# Designing an antibody against a bacterial RelE/ParE toxin

A phenylalanine on a helix, with several arginines a little further along the chain, stands out at the site studied here. The target is a bacterial RelE/ParE family toxin from a type II toxin-antitoxin system, and the binder is an antibody Fv.

Target sequence: MAWRVEFSTPASEELFSLDVAVQRRIAKYLRDRISTEKDPRRFGKPLLGDKKGLWCYRVGDYRLISLIKESVKIVTIFRVGHRRNIYD

Starting antibody: VH: QVQLQQSGAELVKPGASVKLSCKASGYTFTSFSMYWVKQRPGQGLEWIGEINYGNGKRNFNEKFKSKATLTVDKSSSTAYMQLSSLTSEDSAVYYCTRLGRKEYWGQGTLVTVSA VL: DIQMTQSPASLSVSVGETVTITCRASENNILLIAWYQQKQGKSPQLLVYATFKLADGVPSRFSGSGSGTQYSLKINSLQSEDFGSYYCQHYGDVPLTFGGGTKLEIK

Structure prediction before any mutation:
């Protein structure tokens, strides 16, 4: 069973505020690399400190902050933003 | 206000080529891509391809890759599509459009290929 | 390529009714879905983008929904000016593709 990708409402708004070409690049990354039969942790890195338990994917200059829900095989994206702004 | 003004209707013979234009006004020059769409009479919409105004990068629907040539002239804010080796299957209305938060469509150019 | 399967192909309804048009994407589209209205002899007009967001000037009786591979356009309290053809489109990858269309006729 393939992993599914979801967006929180705030993250979907962040995604849709980007240029369409960037939205398409992020969508392709998630479709091709994350929403597959394989472990989504093959890509990205765990976050540390007060964000422990979250996972960060990199798409060019953009970052996707996510939670990986193993029991239901869902990756939920909570934040989408430029690397300079994402940790504010 | 942004507008996309397309060139006029074309009546052409099979085997010929035609070059359609799409002029942007209201200052749409930046990193936008101009998209081209085909619609045969009484039928749905087909995406032909896109060209980026800034860097000229193209992407095509494979069905149209040998049929259509896309170019831009940045100084006149005009995108062009040349259709080659015309057949009756190429008879259609052709639209240019700019996708984004605000989307604009040209009025369409009717191309009729008549033996 | 991602293909869009749109249904129904045509629909005859009365003013005041609520209609739903659906599209199924052949692959997960990550919410990059648009809906267009086209009146006879006119260019397509954007109604909805990003699955949920209304384009400027579009009445609130229109709404989009969906996720994954399933997407819908809903028209509440249909008005006489709503007749015409409707198309879904994905813009999540190249090539972009449209659904086959739905002709909405007023009964």

Every structure and outcome here is a computed view of the interface, not a laboratory measurement.

Antibody residues carry HC (heavy chain) or LC (light chain), while unprefixed residues belong to the target. Numbering is sequential along each chain. Each candidate is compared with the parent sequence, the best design so far.

Initially, LC Leu32, LC Ala50 and LC Lys53 gather around Phe16. HC Tyr35 and HC Glu50 engage Arg24, and LC Asp93 forms salt bridges with Lys28 and Arg31.

## Candidate 1

Q: Can I order LC Y91R + LC G92R without losing binding?

A: Yes, binding is predicted to improve. In CDR-L3, LC Arg91 rests against Val20 as the tyrosine did. LC Arg92 trades a backbone hydrogen bond to Arg31 for packing against it, despite their like charges.

Elsewhere, HC Tyr35 switches its hydrogen bonding from Arg24 to Asp19 and the Ala21 backbone, HC Phe32 meets Asp19, and contacts with Gln23 and Lys28 lapse. This rearrangement may explain the gain, though neither change is isolated. Both are carried forward.

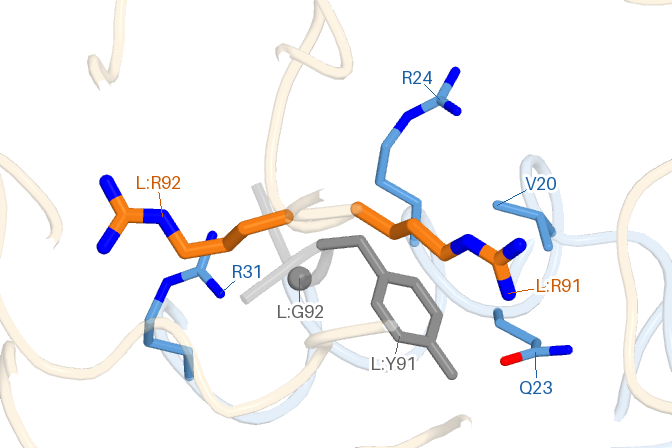
LC Y91R + LC G92R near Val20, Gln23, Arg24 and Arg31, with old side chains gray, new ones orange and target residues blue. Here and below, any dashes link polar atoms that lie close in one sampled model; a bond that most other predictions lack is treated as absent in the text.

## Candidate 2

Q: Is the LC L32I variant a stronger or weaker binder than the parent sequence?

A: Weaker, by prediction. This CDR-L1 leucine grazes Phe16 and Ala27, whereas isoleucine settles against Phe16 alone. Branching nearer the backbone may fit less well, but the contacts give no clear reason.

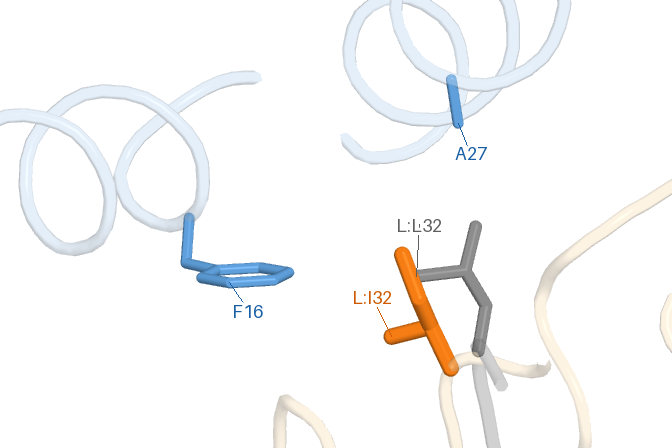
LC L32I beside Phe16 and Ala27.

## Candidate 3

Q: If I introduce HC R58K + HC L99Y, what happens to binding?

A: Predicted binding decreases sharply. Neither residue at HC 58 holds a steady target contact. In CDR-H3, tyrosine keeps leucine's contact with Val20, while LC Arg92 stops packing against Arg31. The larger ring may nudge the interface, but the changes cannot be separated.

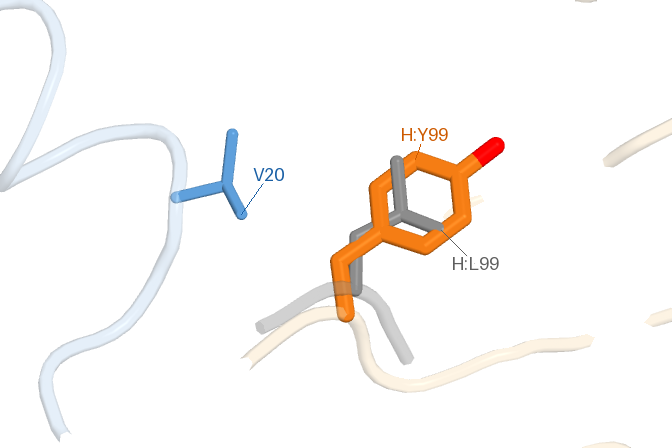
HC L99Y beside Val20.

## Candidate 4

Q: Can I order LC I33L without losing binding?

A: Yes, binding is expected to improve. Neither side chain has a lasting target contact, but neighboring LC Leu32 regains its packing with Gln23, suggesting an indirect effect on the shape of CDR-L1. The change joins the parent sequence.

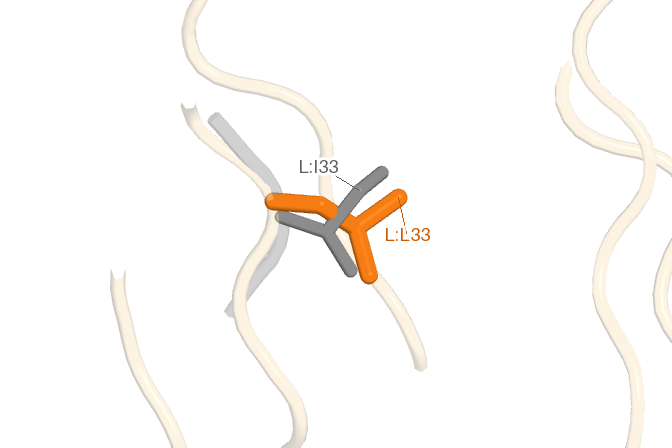
LC I33L, with no target residue close enough to draw.

## Candidate 5

Q: Does HC F32S + HC R101N make a stronger or weaker binder?

A: Much weaker, as modelled. In the parent sequence, HC Phe32 lies against Asp19, and HC Arg101 shares a backbone-to-backbone hydrogen bond with Phe16. The candidate cannot be placed reliably on the target, so its contacts and the cause remain unknown.

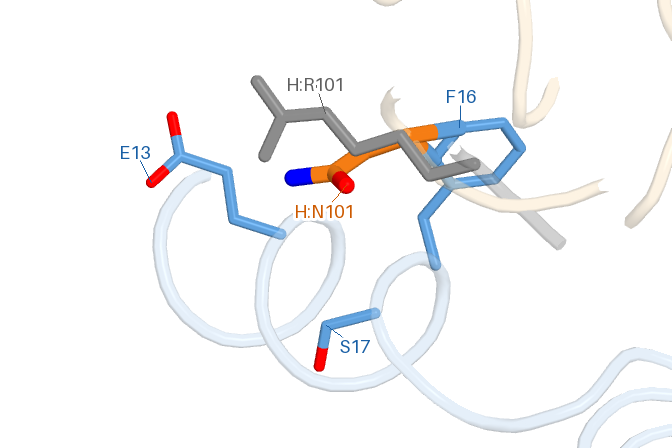
HC R101N near Glu13, Phe16 and Ser17.

## Candidate 6

Q: What happens to binding if I introduce HC G100K + LC K53L?

A: Computed binding decreases. HC Gly100 skims Phe16, Leu18, Val20 and Gln23; lysine instead hydrogen-bonds to the Ser17 backbone. LC 53 touches Phe16 either way. Despite new contacts with Phe16, Asp19 and Val20, HC Ser33 loses a hydrogen bond to Asp19, which may outweigh them.

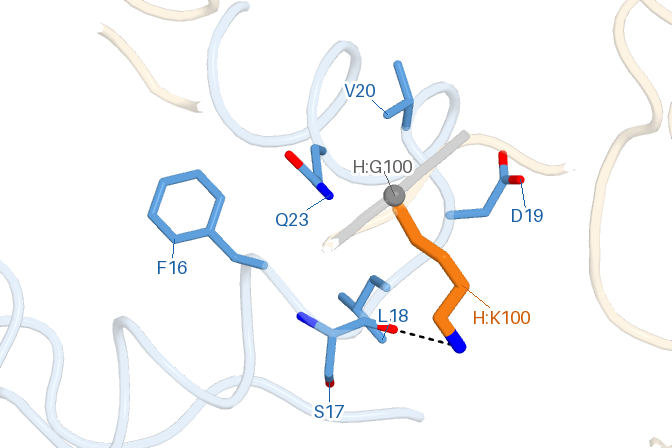
HC G100K near Phe16 through Val20 and Gln23.

## Candidate 7

Q: Can I order HC F32R + LC V94W without losing binding?

A: No, predicted binding drops steeply. A charged side chain replaces the ring against Asp19, and bulky tryptophan replaces a valine that only brushes Arg24. No dependable arrangement of the complex emerges, so neither change can be singled out.

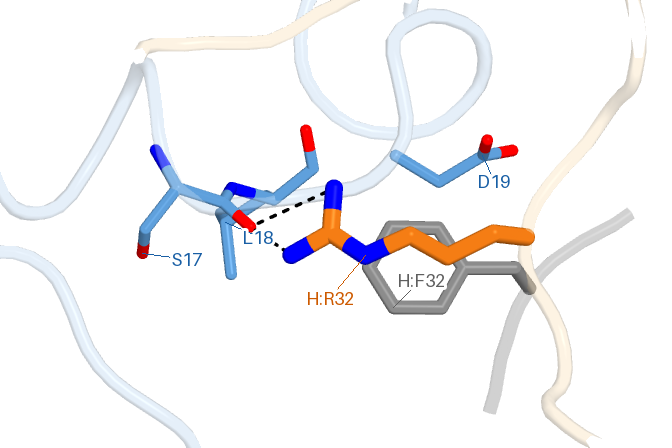
HC F32R near Ser17, Leu18 and Asp19.

## Candidate 8

Q: Is HC Y35F + LC V94R stronger or weaker than the parent sequence?

A: Far weaker in the prediction, with its position on the target uncertain. Phenylalanine lacks the hydroxyl that HC Tyr35 offers Asp19 and the Ala21 backbone, and arginine could put positive charge near Arg24. Either might contribute.

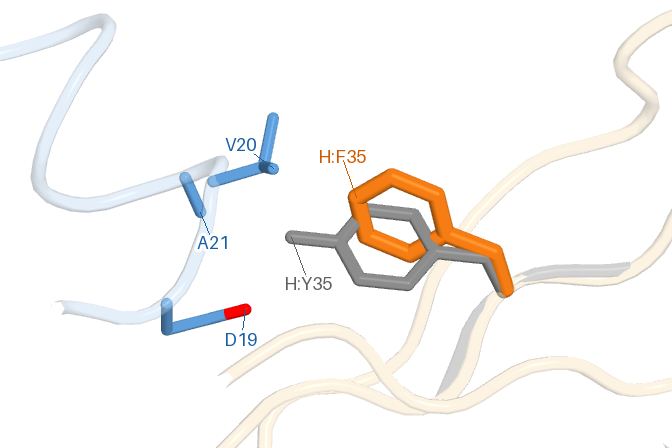
HC Y35F near Asp19, Val20 and Ala21, with the candidate laid onto the parent sequence's pose.

## Candidate 9

Q: Suppose I introduce HC Y35L + LC L96Y. What happens to binding?

A: Modelled binding decreases greatly. LC Tyr96 keeps leucine's packing with Arg24, adds a hydrogen bond to it and reaches Val20. However, HC Leu35 only grazes Val20, giving up the hydrogen bonds to Asp19 and Ala21. LC Lys53 also leaves Phe16, and LC Arg91 leaves Val20. The gains apparently cannot offset these losses.

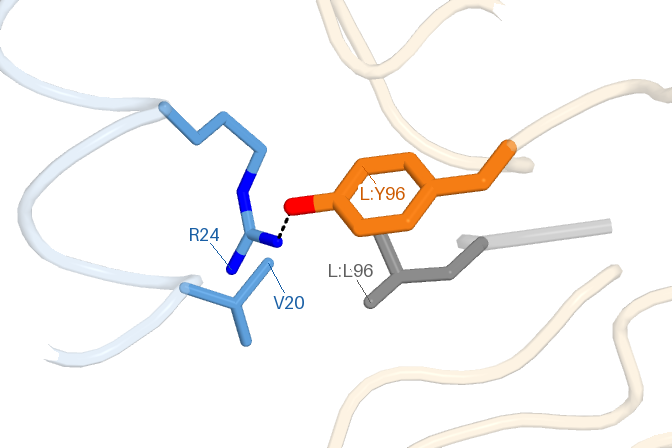
LC L96Y beside Val20 and Arg24.

## Candidate 10

Q: Can I order HC S33I without losing binding?

A: No, binding is predicted to drop. HC Ser33 in CDR-H1 hydrogen-bonds to Asp19 through both backbone and side chain. Isoleucine leans on Ala21 instead, and HC Phe32 also loses Asp19. This single change suggests that a small hydrogen-bond donor suits the aspartate.

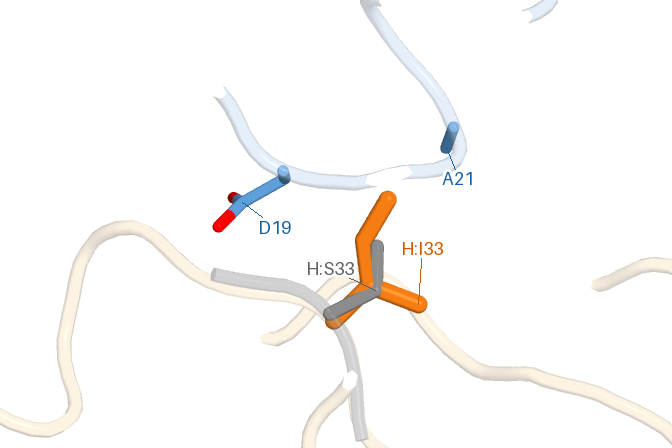
HC S33I beside Asp19 and Ala21.

## Candidate 11

Q: Does HC R101G + LC K53L make a stronger or weaker binder?

A: Stronger, by prediction. HC Gly101 keeps the backbone hydrogen bond with Phe16, which needs no side chain, and HC Leu99 gains one with the Val20 backbone. In CDR-L2, leucine takes over lysine's contact with Phe16. A more pliable CDR-H3 or a nonpolar neighbor for the ring could explain the gain. Both changes are carried forward.

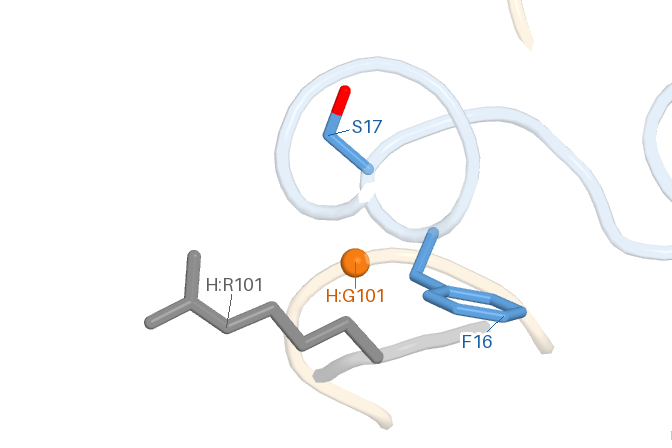
HC R101G beside Phe16 and Ser17.

## Candidate 12

Q: If I introduce HC G100K + LC R92F, what happens to binding?

A: Predicted binding decreases sharply. Lysine skims only Ser17 through Asp19, less of the target than glycine does. LC Phe92 removes the like-charge pairing and lies against Ala27, Lys28 and Arg31. The antibody shifts, gaining Arg31 contacts while HC Phe32 and HC Tyr35 release Asp19, probably a poor trade.

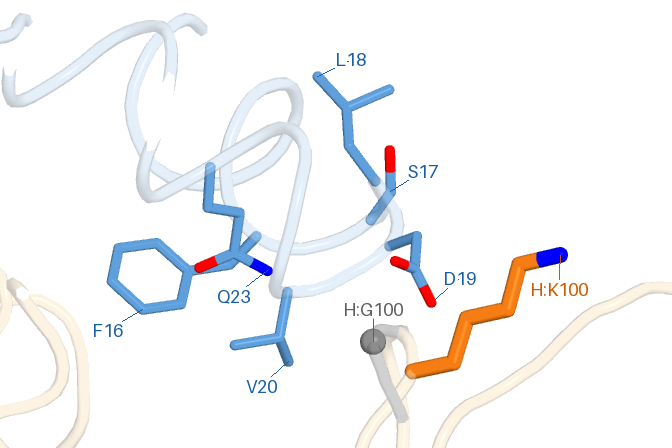
HC G100K beside Phe16 through Val20 and Gln23.

## Candidate 13

Q: Can I order LC L32F + LC R92F without losing binding?

A: No, a large drop is expected. LC 32 exchanges Gln23 for Leu15, Phe16 and Ala27. LC Phe92 again spreads beyond Arg31 to Ala27 and Lys28, and LC Asp93 regains its Lys28 salt bridge. Yet LC Leu53 loses Phe16, perhaps because the added rings crowd this patch.

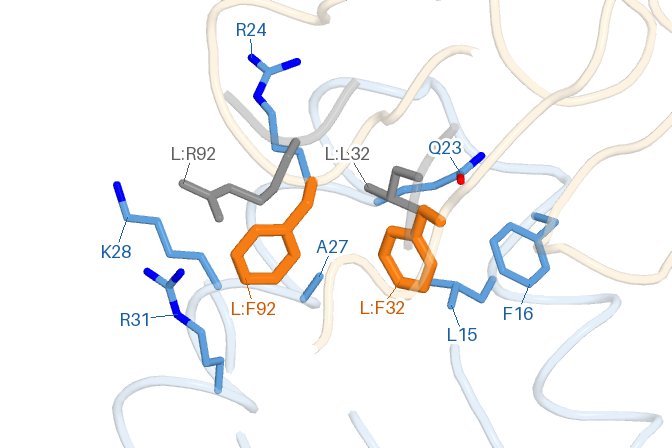
LC L32F + LC R92F near Leu15, Phe16, Gln23, Ala27, Lys28 and Arg31.

## Candidate 14

Q: Is HC S33V + LC L32F stronger or weaker than the parent sequence?

A: Much weaker, as computed. Valine touches Asp19 without serine's hydrogen bonds. LC Phe32 keeps Gln23 and adds Phe16 and Ala27, but LC Leu53 again parts from Phe16. Both losses plausibly matter.

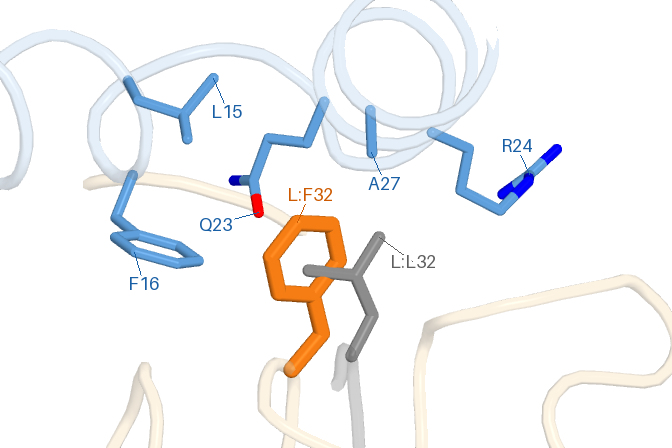
LC L32F near Leu15, Phe16, Gln23, Arg24 and Ala27.

## Candidate 15

Q: What happens to binding if I introduce HC G100K + LC L32F?

A: Modelled binding decreases greatly. Lysine presses on Leu18 and Asp19, which glycine only brushes, and the HC Gly101 backbone bond moves from Phe16 to Ser17. LC 32 swaps Gln23 for Phe16 and Ala27. LC Leu53 loses Phe16 in every candidate carrying LC Phe32, suggesting competition for the ring, although that change is never tested alone.

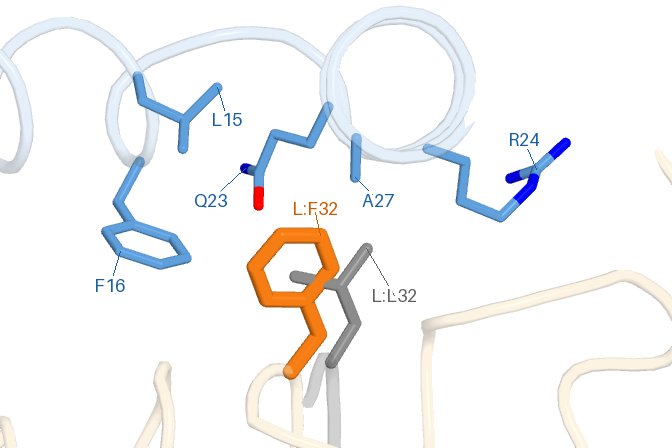
LC L32F beside Leu15, Phe16, Gln23, Arg24 and Ala27.

## Candidate 16

Q: Can I order HC E50D without losing binding?

A: No, binding is expected to drop. HC Glu50 in CDR-H2 forms a salt bridge with Arg24. Aspartate keeps the charge but makes no steady contact, probably because it is one carbon shorter. HC Ser33 also loses a hydrogen bond to Asp19.

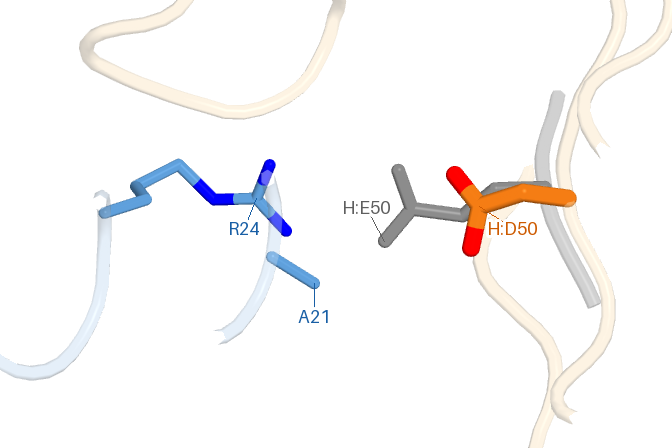
HC E50D near Ala21 and Arg24.

## The final design

Candidate 11 is the best overall, combining HC R101G + LC I33L + LC K53L + LC Y91R + LC G92R. It is predicted to bind far better than the starting antibody, through a confidently modelled interface.

Final sequence: VH: QVQLQQSGAELVKPGASVKLSCKASGYTFTSFSMYWVKQRPGQGLEWIGEINYGNGKRNFNEKFKSKATLTVDKSSSTAYMQLSSLTSEDSAVYYCTRLGGKEYWGQGTLVTVSA VL: DIQMTQSPASLSVSVGETVTITCRASENNILLLAWYQQKQGKSPQLLVYATFLLADGVPSRFSGSGSGTQYSLKINSLQSEDFGSYYCQHRRDVPLTFGGGTKLEIK

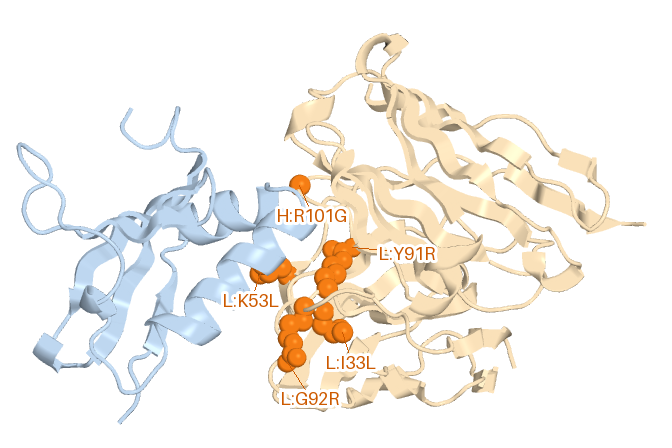
The whole final complex, with the target pale blue, the antibody pale orange and side chains that differ from the start as orange spheres.

## What this target wants

The predictions favor hydroxyl-bearing side chains at HC 33 and HC 35 for Asp19, with phenylalanine alongside at HC 32. Arg24 pairs with the full reach of HC Glu50 and rests against LC Leu96. Phe16 suits a largely nonpolar rim of LC Tyr49, LC Ala50 and LC Leu53.

They also favor a slim leucine-glycine-glycine stretch at HC 99 to 101, bonding to the target's backbone at Val20 and Phe16. Leucines are preferred at LC 32 and LC 33, the former meeting Gln23, while arginines at LC 91 and LC 92 lie against Val20 and Arg31.

They argue against removing the Asp19 hydrogen bonds, shortening HC Glu50 or putting isoleucine at LC 32. Lysine at HC 100 and aromatic rings at HC 99, LC 32 or LC 92 also look unfavorable, though that evidence comes only from paired changes.